The target was the dihydrolipoamide succinyltransferase component (E2) of a bacterial 2-oxoglutarate dehydrogenase complex, represented here by a single small domain. The site combined a strand and loop near its N-terminus with residues from neighbouring strands and loops.

Target sequence: MKIKLKLPRYGMNMEEATIVKWHKQPGDAIKEGDPLYEMETEKVTQVVEAPGDGTMIEILVEEDGIAEVGQAVCVVESA

Starting nanobody sequence: QVQLQESGGGLVQAGGSLRLSCTYSGQTSGLYEVGWFRQAPGKERETVATITLRYGTTQYADAVKGRFTISRDNAKDTVYLEMNSLKPEDTAVYYCASLGVDYYRPSEINWGQGTQVTVSS

Backbone model:
């Protein structure tokens, strides 16, 4: 089943983040807890970990792109 | 899903101290941050202080820096706000709020019912 993963809110005042690095590429296997990407807010860089097992299908927001909280950033196929 | 229970509000003289408590329960797996907000009559709700539950990273509004301290006790599922050197301007309803990380839906802030703090001159 294909699922869009969305940029999570990692701070009560957070509205957006810049994706600075993807740790998974289309075709890569994903296990729960694996780093998926790093995002930068005004105050911190945060590693976003995979919430479950699956496969990376598509990246929707490329490196150096800005995503808003709740915006889909990638598509994964759940295991 | 997450329930928040505030306590510790009340009436205090200027220069005094209060400690607010916020106990969280329910579906608390994935909770990332807890904070205190306040709303004075006729004003918008504003951030007072926040703390992350895993690492204890804090942020404070400028108006309370040096006077208020936010802390957590993860063993008791409780976050505290120690308020010292209170001023009449600190009078407000204080709300506990929590934030969980959600990868599938937009993350929402969960709000408590609030506790009144009144600082008399």
């Amino acid at each position: 089943m294909k699922i869009k993963l969305k940029l999570p809110r990692y701070g009560m005042n957070m509205e957006e983040a810049t994706i600075v690095k993807w740790h998974k590429q289309p075709g890569d296997a994903i296990k729960e807890g694996d780093p998926l990407y790093e995002m930068e807010t005004e105050k911190v860089t945060q590693v976003v970990e995979a919430p479950g097992d699956g496969t990376m299908i598509e990246i929707l927001v490329e490196e150096d792109g800005i995503a808003e909280v709740g915006q889909a950033v990638c598509v994964v196929e759940s295991a | 899903q997450v329930q928040l229970q505030e306590s510790g509000g009340g009436l205090v003289q200027a220069g005094g101290s209060l400690r607010l408590s916020c106990t969280y329960s329910g579906q608390t797996s994935g909770l990332y941050e807890v904070g205190w907000f306040r709303q004075a009559p006729g004003k918008e709700r504003e951030t007072v202080a926040t703390i992350t539950l895993r690492y204890g990273t804090t942020q404070y509004a400028d108006a309370v820096k040096g006077r208020f301290t936010i802390s957590r006790d993860n063993a008791k599922d409780t976050v505290y706000l120690e308020m010292n050197s209170l001023k009449p301007e600190d009078t407000a309803v204080y709300y506990c709020a929590s934030l969980g990380v959600d990868y599938y839906r937009p993350s929402e802030i969960n709000w408590g019912q609030g506790t009144q703090v009144t600082v008399s001159s």

Numbering runs sequentially along each chain and follows no antibody scheme. Every structure and every effect on binding described here came from computation, with nothing measured in the laboratory. The starting nanobody, which had no reliable predicted position on the target, was the first working design, and each candidate was made from and compared with the working design of the moment.

In the first candidate, S98I in the binder's CDR3, predicted recognition of the target was poorer. Neither the serine nor the isoleucine version settled into a dependable complex, so no contacts could explain the difference.

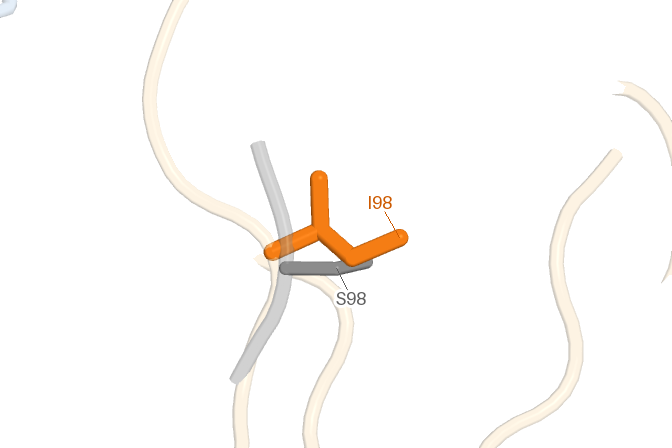
S98I is shown with the old side chain in gray and the new in orange, while target residues, blue in the close-ups, are too distant to appear. Throughout, dashed lines are the polar contacts of just the one model drawn; the discussion ignores those that don't recur across predictions.

S98D with S107P, both in CDR3, left the modelled hold on the target looser. This candidate added a negative charge and a backbone constraint together. Its placement was again uncertain, and neither mutation could be singled out.

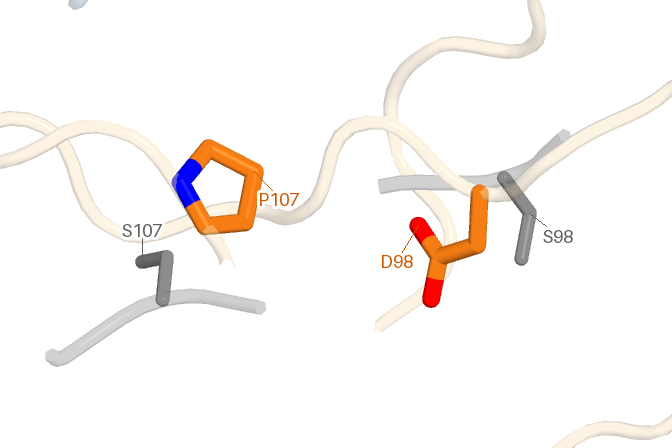
S98D and S107P are shown, with no target residue near enough to draw.

Swapped into the working design, L99R and S107R impaired predicted binding. Two long, positively charged side chains in CDR3 still gave no trustworthy arrangement to interpret, and the starting sequence stayed in place.

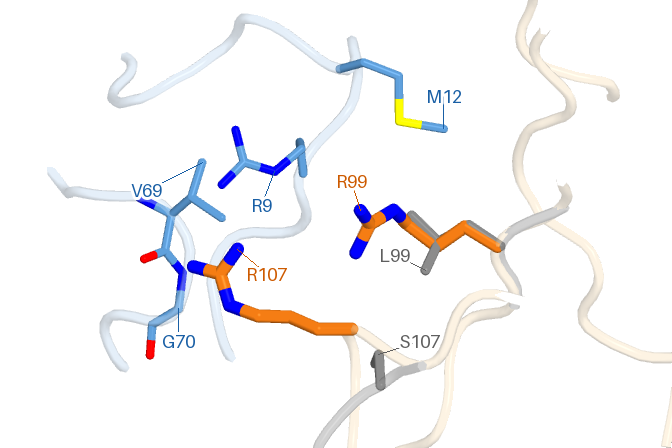
L99R and S107R are shown with target R9, M12, V69 and G70.

According to the model, Y103H in CDR3 probably enhanced recognition. A well-defined complex appeared, in which the backbone of binder H103 hydrogen-bonded to the backbone of target K6 and the residue packed against target P51. Backbone pairing requires a close approach, which the smaller ring may have allowed more readily than tyrosine. This became the working design.

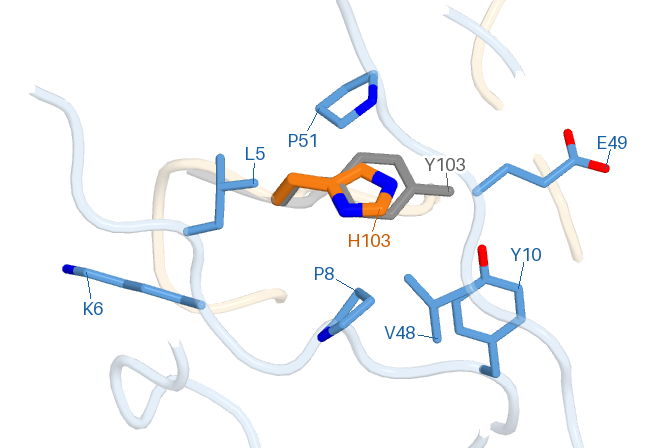
Y103H is shown with target residues including K6, P8 and P51.

The A97V candidate looked like a wash in the prediction. At the base of CDR3, alanine and valine both lay against target M12. The extra nonpolar bulk was tolerated but found no new partner, and alanine was kept.

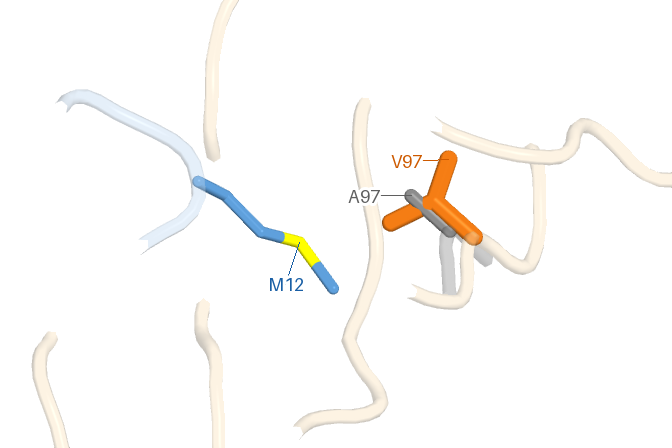
A97V is shown beside target M12.

The binder bearing H103V was predicted to engage the target about as tightly as the working design. Valine preserved the backbone bond to target K6 and the contact with P51, and also reached P8. Histidine stayed, but its ring was apparently dispensable, consistent with this position needing mainly a side chain smaller than tyrosine.

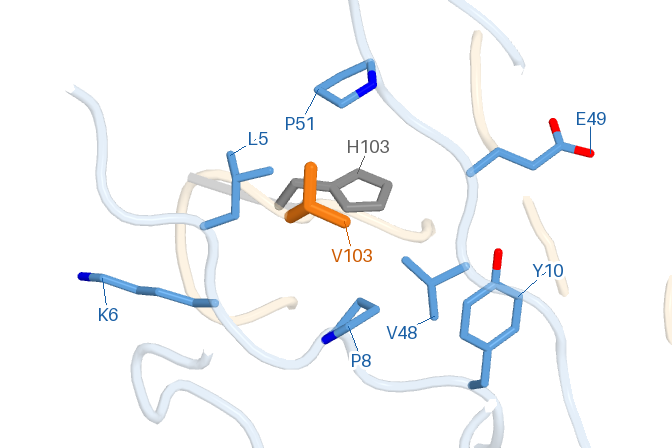
H103V is shown with target residues including K6, P8 and P51.

When S98I was tried in the H103 background, predicted recognition was far poorer. Serine had only grazed target M12, yet with isoleucine the complex could no longer be placed reliably. So slight a contact did not explain the loss; a bulky, branched residue may have disturbed the shape of CDR3.

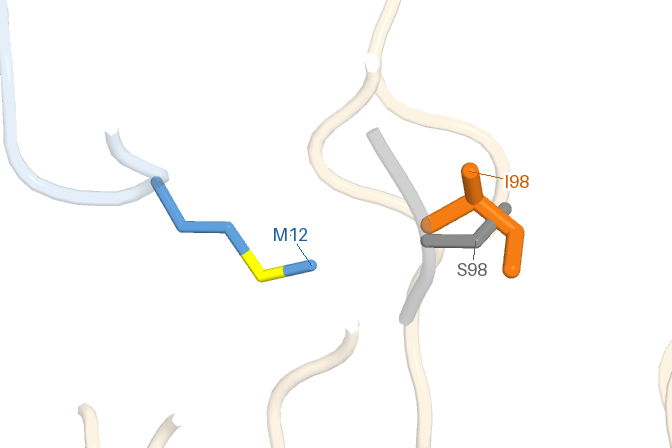
S98I is shown near target M12.

E33M, in CDR1, left the computed hold essentially as it was. Glutamate had packed against target M12 and hydrogen-bonded to its backbone. Methionine kept only the packing, while binder L99 gained contact with target Y10 and binder I109 with target R9. These gains may have offset the missing bond. Glutamate was retained.

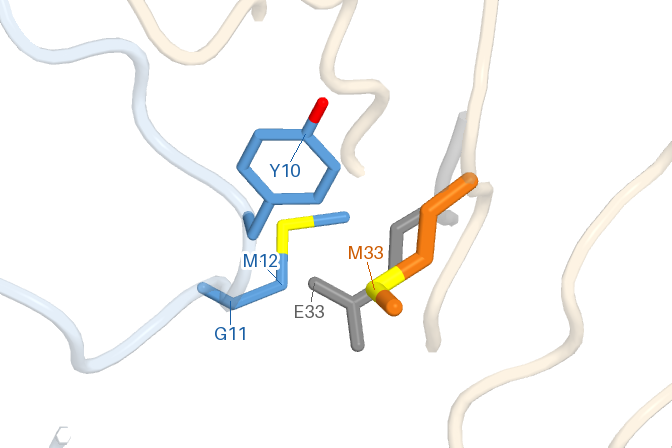
E33M is shown with target Y10, G11 and M12.

Introducing E33N sharply impaired predicted binding. The glutamate's bond and packing at target M12 gave way to an ill-defined complex. Since methionine had been acceptable without charge or hydrogen bonding, reach seemed the likelier requirement: asparagine is polar, but shorter than either.

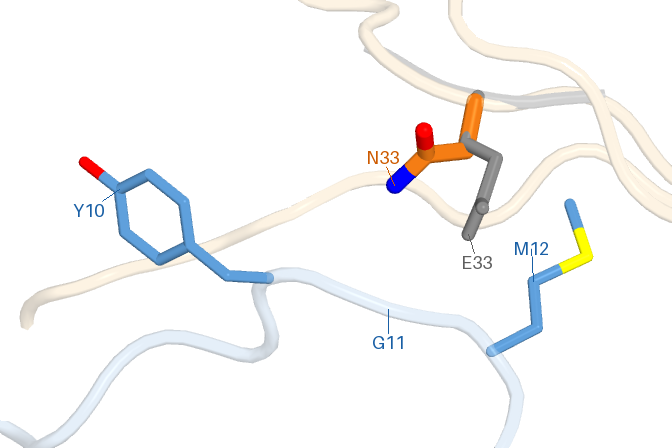
E33N is shown with target Y10, G11 and M12.

V101I, in CDR3, probably enhanced recognition as modelled. Both residues rested on target P8 and Y10, whose rings offer nonpolar surface that isoleucine's extra carbon may have covered more fully. The gain came even though binder S107 lost its hydrogen bond and packing with target R9. I101 was carried forward.

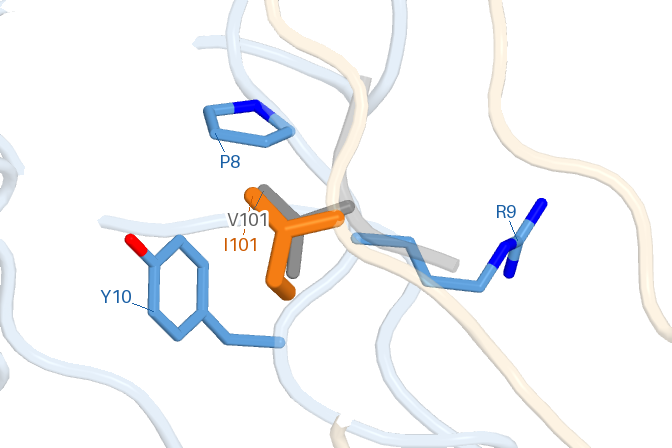
V101I is shown with target P8, R9 and Y10.

The L99R candidate looked like a large step backward in the calculation. Leucine had nestled against target R9, G11 and M12, whereas arginine left no credible binding arrangement. Putting a positive charge on a snug packing surface, beside the target's own arginine, was a plausible cause.

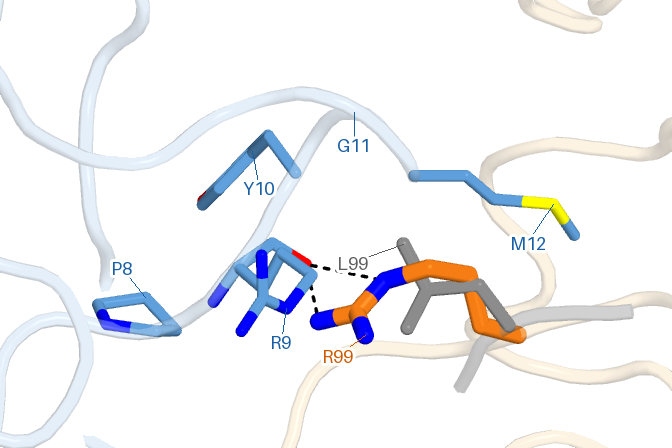
L99R is shown with the target stretch from P8 to M12.

The binder bearing V34W in CDR1, with G100K and P106G in CDR3, was predicted to engage the target more tightly than the working design. Position 34 remained at the fringe of target M12, and K100 made no persistent contact where glycine had brushed target R9. P106 had just reached target G70, while G106 lightly skirted K6 through R9 as well. Binder S107 recovered its bond and packing with target R9, and binder I109 also packed there. A more flexible loop may have settled better, but no mutation could be credited alone. All three were kept.

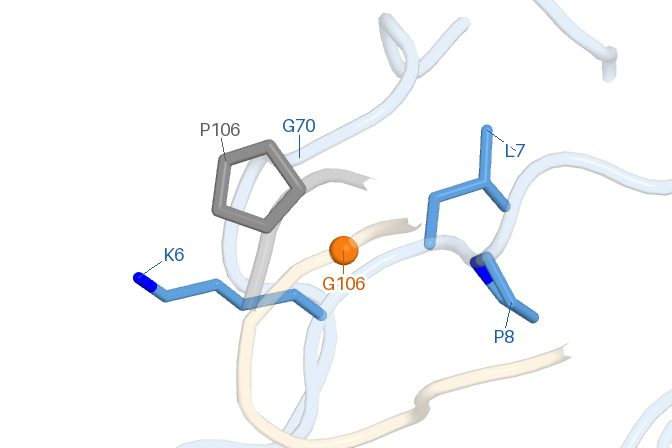
P106G is shown with target K6, L7, P8 and G70.

In the candidate combining L99I and I101P, predicted recognition was much poorer. Binder residue 99 kept target R9 and M12 but lost G11, and residue 101 kept target Y10 but lost P8. Binder S107 also lost its bond to the R9 backbone. Both replacements were nonpolar, suggesting that shape mattered as well as hydrophobicity, though their separate effects were unknown.

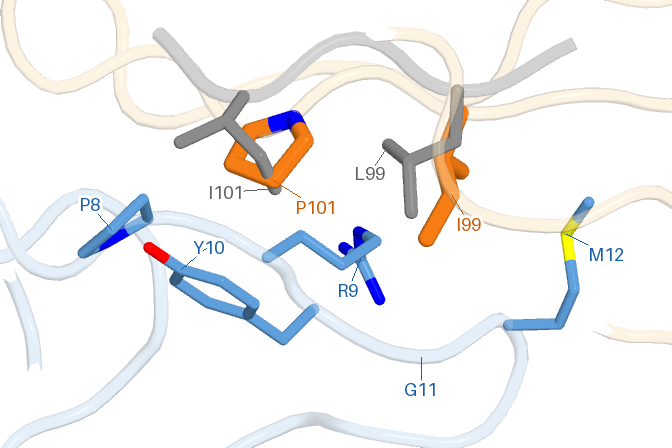
L99I and I101P are shown with the target stretch from P8 to M12.

W34M with S107G made the modelled hold tighter. Methionine, like tryptophan, scarcely reached target M12. Serine had packed on target R9 and bonded to its backbone, whereas glycine hydrogen-bonded to R9 through its own backbone. Adjacent glycines at 106 and 107 may have let the main chain fit more closely, although the change at 34 could also have contributed. Both entered the working design.

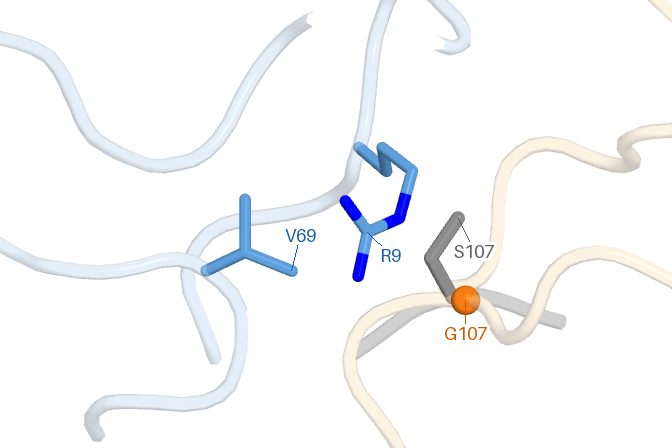
S107G is shown with target R9 and V69.

Placed in the working design, R105Q did not appreciably alter predicted binding. Both CDR3 side chains made only glancing contact with target K6 and G70, so the charge at this peripheral position seemed to matter little. Arginine remained.

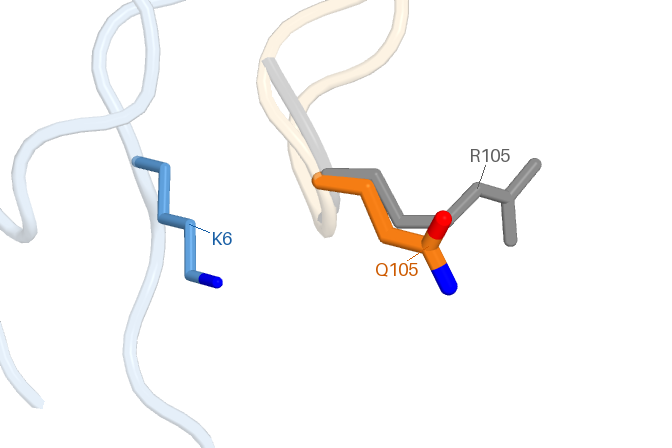
R105Q is shown near target K6.

By the model's account, D102G severely impaired recognition. This CDR3 aspartate had only skimmed target P8, but with glycine the binder lost its defined position. The contacts offered little explanation; aspartate may have helped hold the loop in shape between binder I101 and H103.

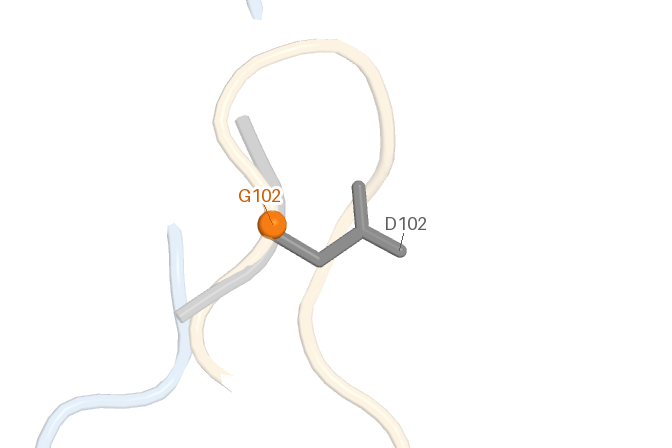
D102G is shown, with no target residue close enough to include.

The I101T candidate looked like a major setback in the prediction. Threonine kept contact with target Y10 but lost P8. It is about the size of valine, which had reached both, so its polar hydroxyl was probably a poor match for this nonpolar patch. Isoleucine stayed.

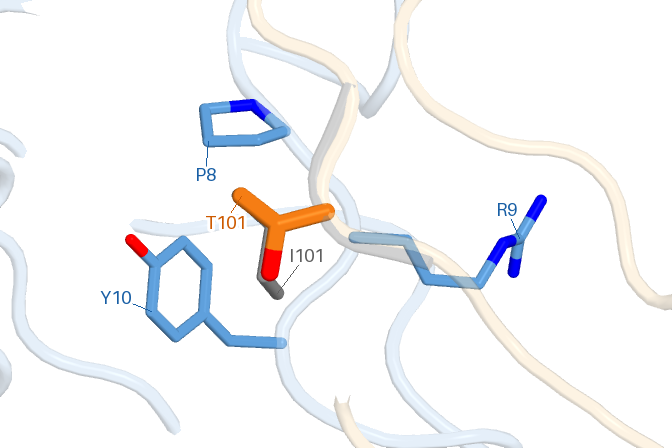
I101T is shown with target P8, R9 and Y10.

The best design overall was therefore the one reached with W34M and S107G. Relative to the start it carried V34M, G100K, V101I, Y103H, P106G and S107G, and it had a confidently modelled interface and far better predicted binding.

Final nanobody sequence: QVQLQESGGGLVQAGGSLRLSCTYSGQTSGLYEMGWFRQAPGKERETVATITLRYGTTQYADAVKGRFTISRDNAKDTVYLEMNSLKPEDTAVYYCASLKIDHYRGGEINWGQGTQVTVSS

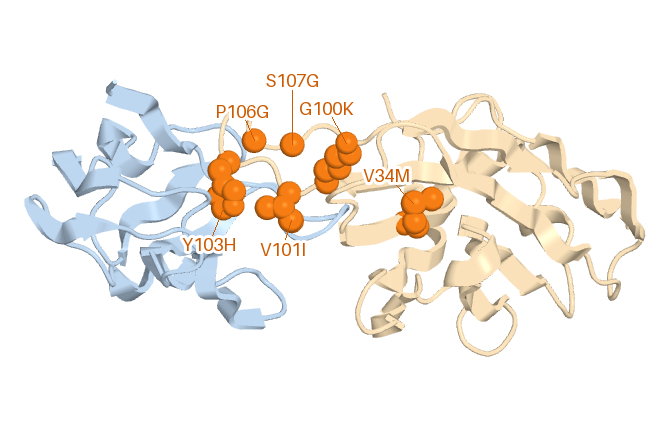
The final complex is shown with the target in pale blue, the binder in pale orange and side chains differing from the start as orange spheres.

Overall, the predictions favored a binder that followed the target from K6 to N13 closely. Target M12 was a hub, contacted by binder E33, F37, T50, A97, L99 and I109. Here the favored choices were a long side chain at 33, either glutamate or methionine, a small nonpolar one at 97, and leucine at 99. Target P8 and Y10 were best served by isoleucine at binder 101, with binder Y32 also lying against Y10.

The predictions also favored backbone hydrogen bonds, from a modestly sized histidine or valine at binder 103 to target K6, and from glycines at 106 and 107 to target R9, although those glycines were never tested singly. Binder Y104 packed on target I3, L5 and P51, while binder T47 and Q59 hydrogen-bonded to target N13 and K43 respectively; these positions were never varied. The changes to avoid, as modelled, were asparagine at 33, isoleucine at 98, arginine at 99, threonine at 101, tyrosine at 103, and the pairing of I99 with P101. Binder S98 and D102 appeared worth preserving despite their faint contact with the target, whereas position 105 accepted arginine or glutamine.